Engineer: The target is a DUF3243 domain-containing protein from Bacillales: MEHTNGSAETNSKVENKLENMGSEKKDEILSSFEGFKDYLGGKVSLGKKMGLNEEQLANAAQKVGDYLAKKEEPRNREEKLLQELWKSGNEEEQHALSHLLVKLVG

The starting design is a 67-residue minibinder: NEFEKLAKEQDEFDEKQAEEAKKELEEAEASGDEEAKREAIKKAIATLAIMLLQSFLIWLLMLRANQ

Modelled complex:
């Protein structure tokens, strides 16, 4: 039992270590993502209270995306990915992404 | 901390700005003037874009302050 397969025991230790390291990282990422959704979602909710429909909310988000793509230096991999997605799209694709972002946080 | 206080002050300002934009949209719609409605919508969209941008930047600062 103990020595049925030494490689299997070693692989199991490695897998447990990777899972533990990933779990700590996953908790940090999820907490940060939920904070992002909550804070920006609150502002999207204000836009809805103004009487703006989804298209108008997306227009506002698109203005923000345009500004950040030109001015903001990404601070982490998530921001970099979003910036690169934005920059690789045309205006129609950027507008669609703005709708998705409004739905994601709202 | 300082960033949480800044976020709260910004939220209070944003709520007042949203209420003002809502009134302007309602007044423009009640007027029946399509040009006035279009301008009120443009102003409301710009107001929201500024709120979103400021809130995003404040959130990033709070994130860095926590490590």
């Amino acid at each position: 039992m103990e020595h049925t397969n030494g490689s299997a025991e070693t692989n199991s230790k490695v897998e447990n270590k990777l899972e533990n390291m990933g779990s700590e990282k996953k908790d940090e990422i999820l907490s940060s993502f939920e904070g992002f959704k909550d804070y920006l979602g609150g502002k999207v909710s204000l836009g809805k209270k103004m009487g703006l429909n989804e298209e108008q909310l997306a227009n506002a988000a698109q203005k923000v995306g345009d500004y950040l793509a030109k001015k903001e230096e990404p601070r982490n991999r998530e921001e970099k990915l979003l910036q690169e997605l934005w920059k690789s799209g045309n205006e129609e694709e950027q507008h669609a992404l703005s709708h998705l972002l409004v739905k994601l946080v709202g | 901390n300082e960033f949480e206080k800044l976020a709260k002050e910004q939220d209070e300002f944003d709520e007042k700005q949203a209420e003002e934009a809502k009134k302007e949209l309602e007044e423009a719609e009640a007027s029946g003037d399509e040009e006035a409605k279009r301008e009120a919508i443009k102003k409301a969209i710009a107001t929201l874009a500024i709120m979103l941008l400021q809130s995003f930047l404040i959130w990033l600062l709070m994130l860095r302050a926590n490590q």

Where do they meet?

Analyst: The binder's first helix runs along target Y39, K43, L46 and M50. Its second covers a largely nonpolar surface including target F36, A60, V64 and L68, and ends near the charged loop holding target E72 and R75. All structures and binding effects here are computed predictions, not experimental measurements.

Engineer: What do F3L, I41K and W59L do in the first trial?

Analyst: Predicted binding is about the same, so the start remains the running best. Binder position 3 makes no steady contact either way, and K41 still meets target Q56. Leucine at 59 keeps target F36 and Y39, trading G35 for L40.

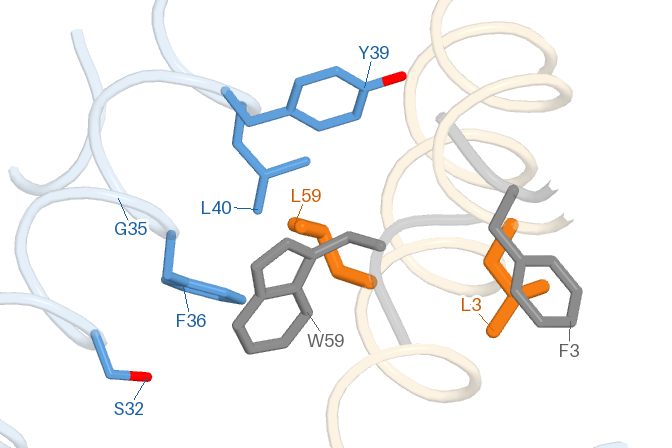
W59L and F3L, with old side chains gray, new ones orange, and target residues including F36, Y39 and L40 blue. These views use one predicted model apiece and draw its polar contacts as dashes; only those that persist from model to model count as bonds in the text.

Engineer: And D11Y, in the first helix?

Analyst: It is predicted to bind more weakly. A salt bridge to target K43 gives way to packing against target L46, apparently a poor exchange.

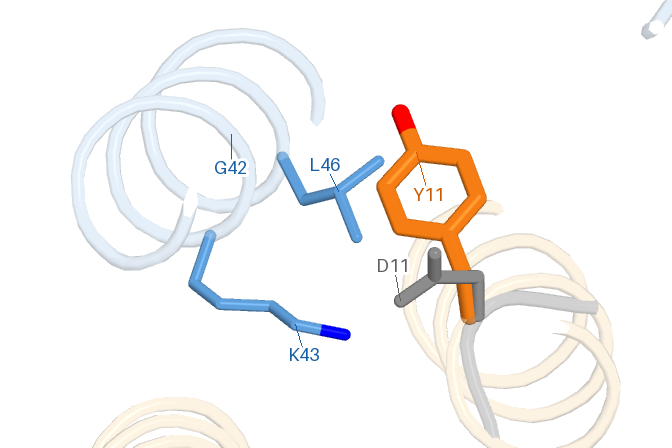
D11Y beside target G42, K43 and L46, with the old binder laid onto the new pose.

Engineer: What about A21Y with S55Y?

Analyst: That pair is predicted to bind far more weakly, with no reliable placement. The original small residues sit against target M50 and target Y39 and K43, respectively, so there may be no room for one or both rings.

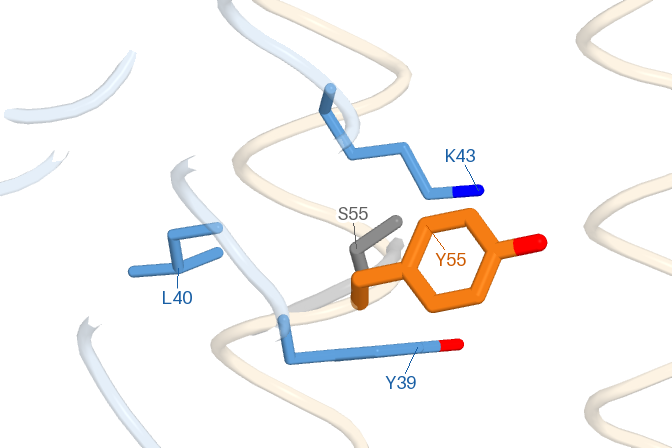
S55Y laid onto the earlier pose, near target Y39, L40 and K43.

Engineer: A49L and W59H?

Analyst: This variant is predicted to bind much more weakly, and its pose is uncertain. Leucine may crowd target A60 and K63, where alanine fits, or histidine may cover target F36 and Y39 poorly.

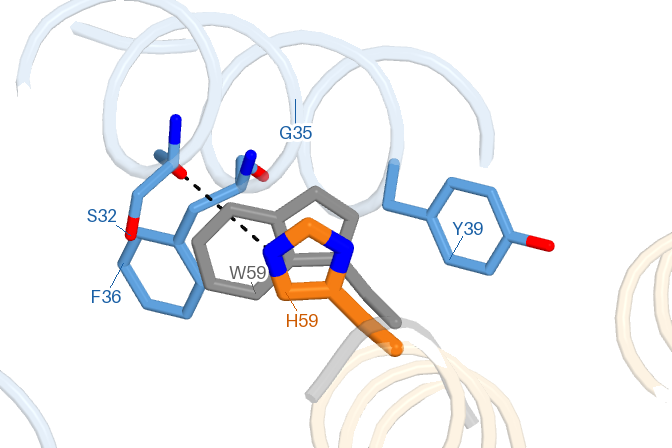
W59H with target F36 and Y39.

Engineer: How does L25V with A44W fare?

Analyst: It is predicted to bind far more weakly, without a dependable pose. In the running best, binder L25 meets target M50 and binder A44 meets target L52. Tryptophan could be too bulky there, though its effect isn't isolated.

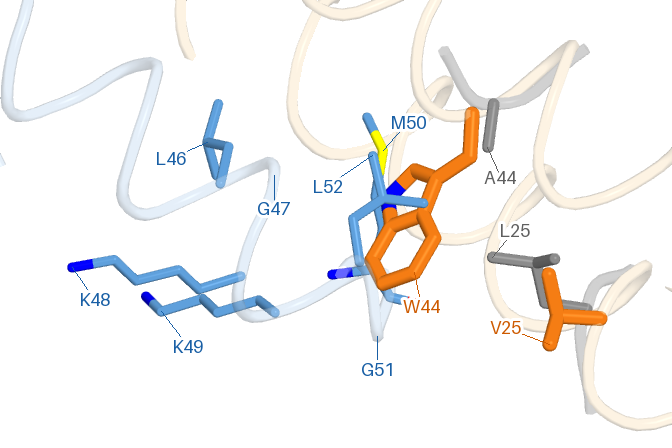
A44W and L25V laid onto the earlier pose, near target M50 and L52.

Engineer: What follows from D11A, I45V and L52I?

Analyst: The design is predicted to bind more weakly. The pose shifts, and position 11 loses its salt bridge to target K43. Valine adds target L52, while isoleucine trades target A60 for K43. The lost charge pair is one plausible cause.

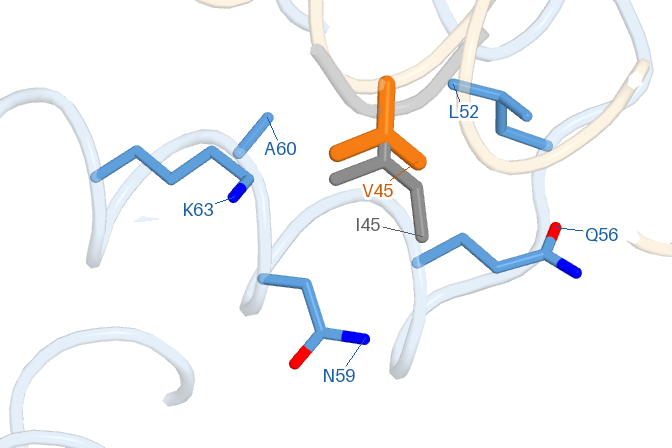
I45V among target L52, Q56, A60 and K63.

Engineer: And L25I, Q54N and R64H?

Analyst: Together they are predicted to bind more tightly, and all three enter the running best. Binder R64 lies near target R75, so replacing it may relieve repulsion between positive charges. Neither H64 nor N54 contacts the target steadily, and I25 only grazes target M50 and L52. No single mutation can take the credit.

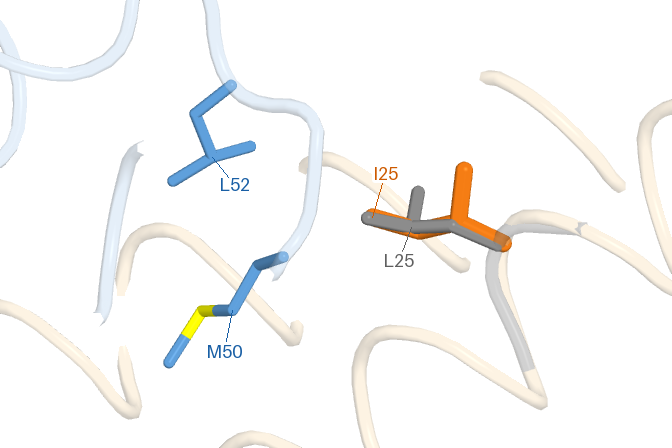
L25I beside target M50 and L52.

Engineer: What does F56I do in the second helix?

Analyst: Predicted binding hardly changes, and phenylalanine stays. Isoleucine reaches the same target F36, L40 and L68, suggesting that nonpolar bulk matters more here than an aromatic ring.

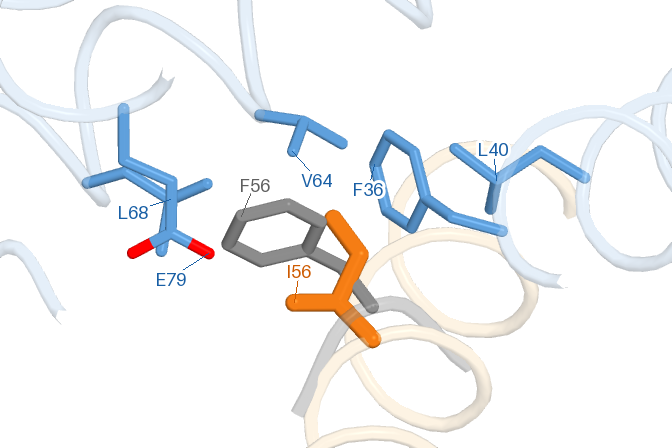
F56I among target F36, L40 and L68.

Engineer: Suppose D11Y comes with K22E?

Analyst: That variant is predicted to bind far more weakly. Tyrosine lies against target G42, K43 and L46 but forfeits the salt bridge. Position 22 goes from resting on target M50 to skimming K49 and M50, which may compound the loss.

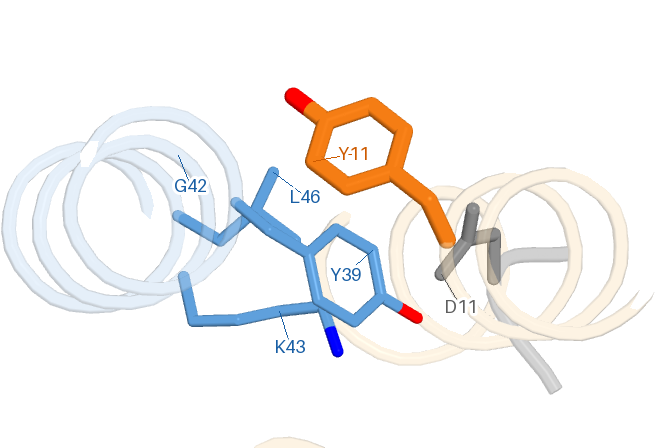
D11Y with target G42, K43 and L46.

Engineer: How about L52F, L60Y and L63A?

Analyst: The trio is predicted to bind more weakly. Phenylalanine spreads from target A60 to neighbors including V44 and V64, tyrosine leaves target E79 to hydrogen-bond with R75, and alanine sheds only marginal contacts. These changes don't readily explain the decline.

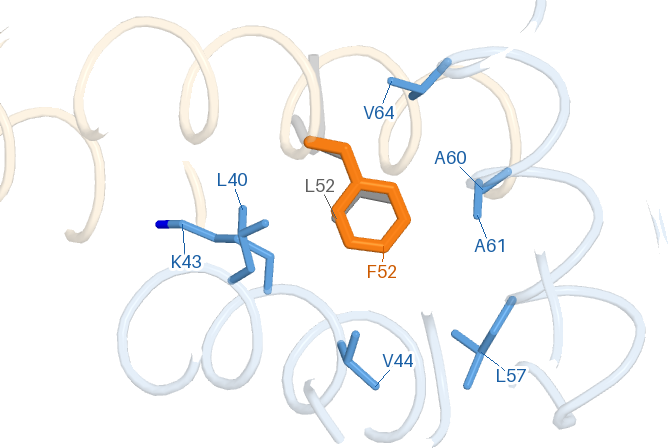
L52F among target K43, V44, A60 and V64.

Engineer: And L57H alone?

Analyst: It is predicted to bind more tightly and joins the running best. Leucine only brushes target E72, whereas histidine forms a hydrogen bond with it. A polar donor seems to suit this acidic loop residue.

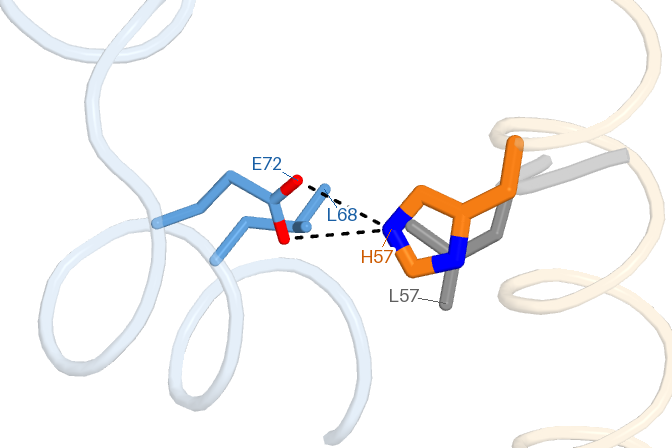
L57H near target L68 and E72.

Engineer: What happens with A18M and I25Y?

Analyst: The result is predicted to bind much more weakly, with no trustworthy pose. Binder A18 nestles against target L46 and M50, and I25 lies at the interface's edge. Enlarging either may keep the first helix from seating.

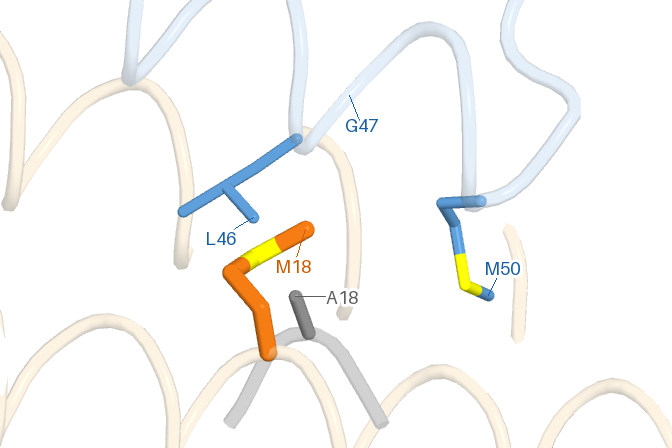
A18M with target L46, G47 and M50.

Engineer: A44T?

Analyst: Threonine there is predicted to bind more weakly. It keeps target L52 and adds M50, but binder M51 loses its own contact with that methionine. A branched, polar side chain probably fits this nonpolar spot less well than alanine.

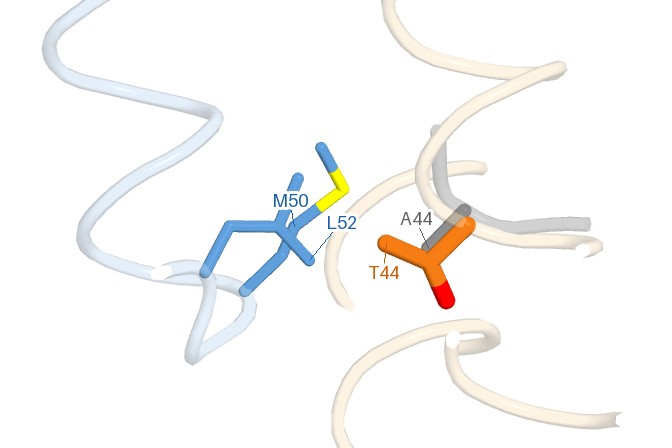
A44T beside target M50 and L52.

Engineer: What about D14P with L60V?

Analyst: This pair is predicted to bind far more weakly. Proline still touches target K43 but cannot form aspartate's salt bridge, and it may distort the helix. Valine settles against target R75, where leucine makes only light contact.

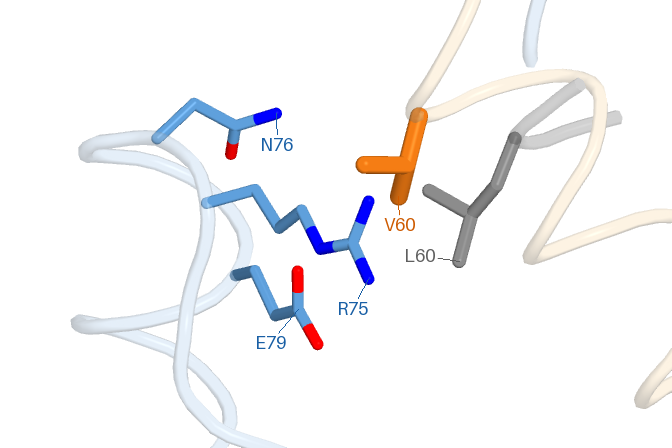
L60V near target R75, N76 and E79.

Engineer: And A21G?

Analyst: Predicted binding is essentially unchanged, so alanine stays. Contact with target M50 fades, suggesting that this methyl group contributes little.

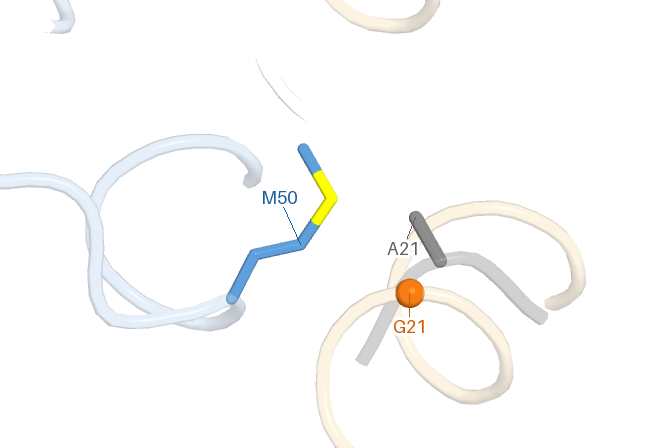
A21G beside target M50.

Engineer: How do W59M and L60R fare?

Analyst: The design is predicted to bind more tightly, and both carry forward. Methionine extends position 59's reach from target F36 to Y39 and L40. Arginine replaces glancing contacts with salt bridges to target E72 and E79 and a hydrogen bond to the target E73 backbone. These may outweigh its closeness to positive target R75, though the trial doesn't separate the mutations.

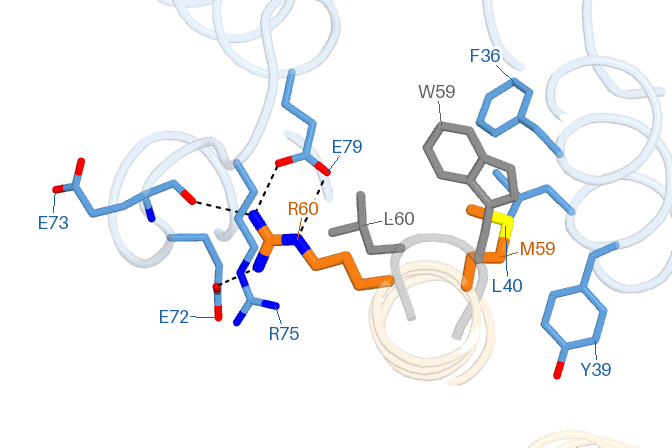
W59M and L60R with target F36, Y39, E72, R75 and E79.

Engineer: D14W and L53F?

Analyst: With those, it is predicted to bind far more weakly. Tryptophan gives up the salt bridge to target K43 and scarcely reaches L46, while phenylalanine keeps leucine's partners, target Y67 and L68. That points toward position 14 without proving it.

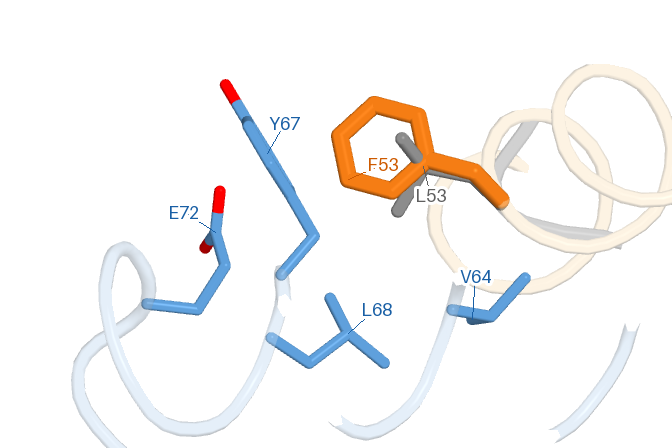
L53F near target V64, Y67 and L68.

Engineer: What comes of S55A with H64A?

Analyst: This variant is predicted to bind more tightly and becomes the running best. Position 55 still lies against target Y39 and K43, and 64 still has no steady partner, so contacts don't explain the gain. Alanine's preference for helices might.

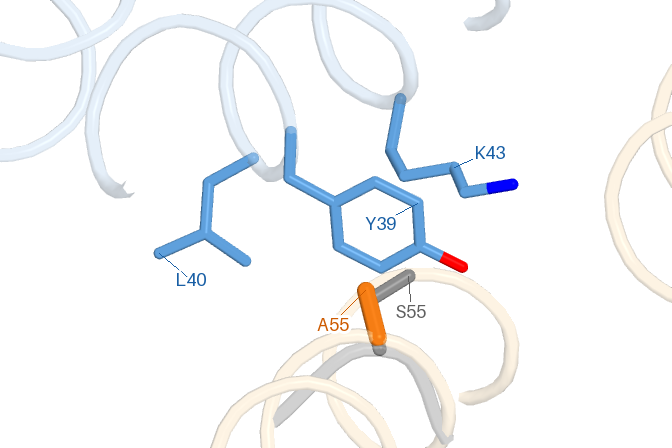
S55A with target Y39, L40 and K43.

Engineer: And E15W with K22F?

Analyst: They are predicted to make it bind more weakly. Tryptophan keeps target L46 and adds K49, and phenylalanine keeps target M50. Binder H57 loses some packing against target E72, but the cause is unclear.

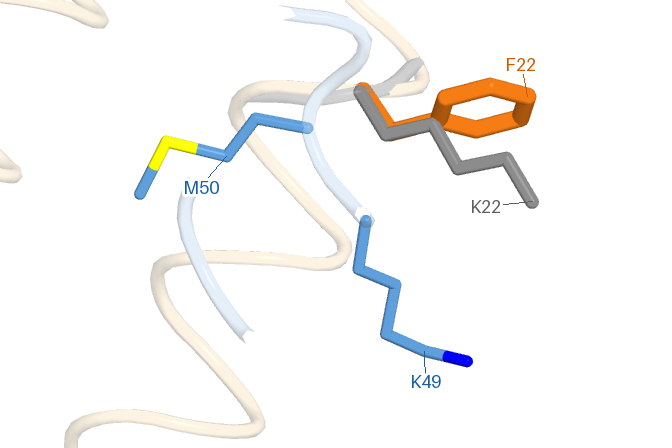
K22F beside target K49 and M50.

Engineer: Which design is best overall?

Analyst: The one carrying L25I, Q54N, S55A, L57H, W59M, L60R and R64A, the last by way of histidine. It is predicted to bind far more tightly than the start, with a confidently modelled interface.

Its sequence is: NEFEKLAKEQDEFDEKQAEEAKKEIEEAEASGDEEAKREAIKKAIATLAIMLLNAFHIMRLMLAANQ

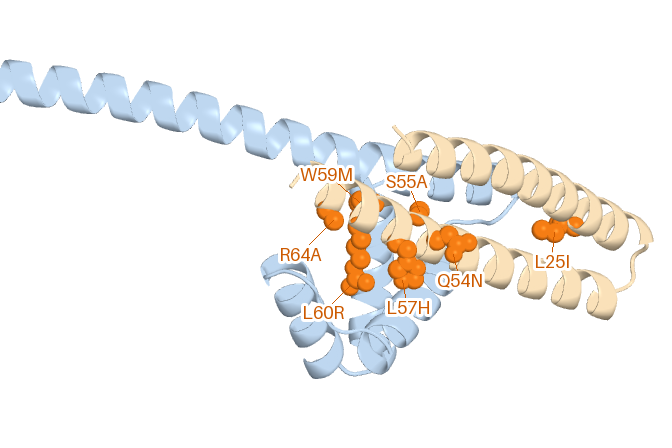
The final complex, with the target pale blue, the binder pale orange and side chains that differ from the start as orange spheres.

Engineer: What does this target want from a binder?

Analyst: The predictions favor a nonpolar core with polar partners alongside. Binder I45, L48, A49, L52 and L53 cover the target helix running through A60, V64 and L68, while position 56 accepts phenylalanine or isoleucine. Binder A55 and M59 sit against target Y39 and F36. Aspartates at 11 and 14 pair with target K43, histidine at 57 hydrogen-bonds to target E72, and arginine at 60 bridges target E72 and E79.

They disfavor losing either aspartate, and possibly a positive charge at 64, near target R75. They also favor keeping binder positions 18, 21, 44, 49 and 55 small, although only 44 is enlarged on its own. Larger side chains that reach more of the target often fail to improve predicted binding.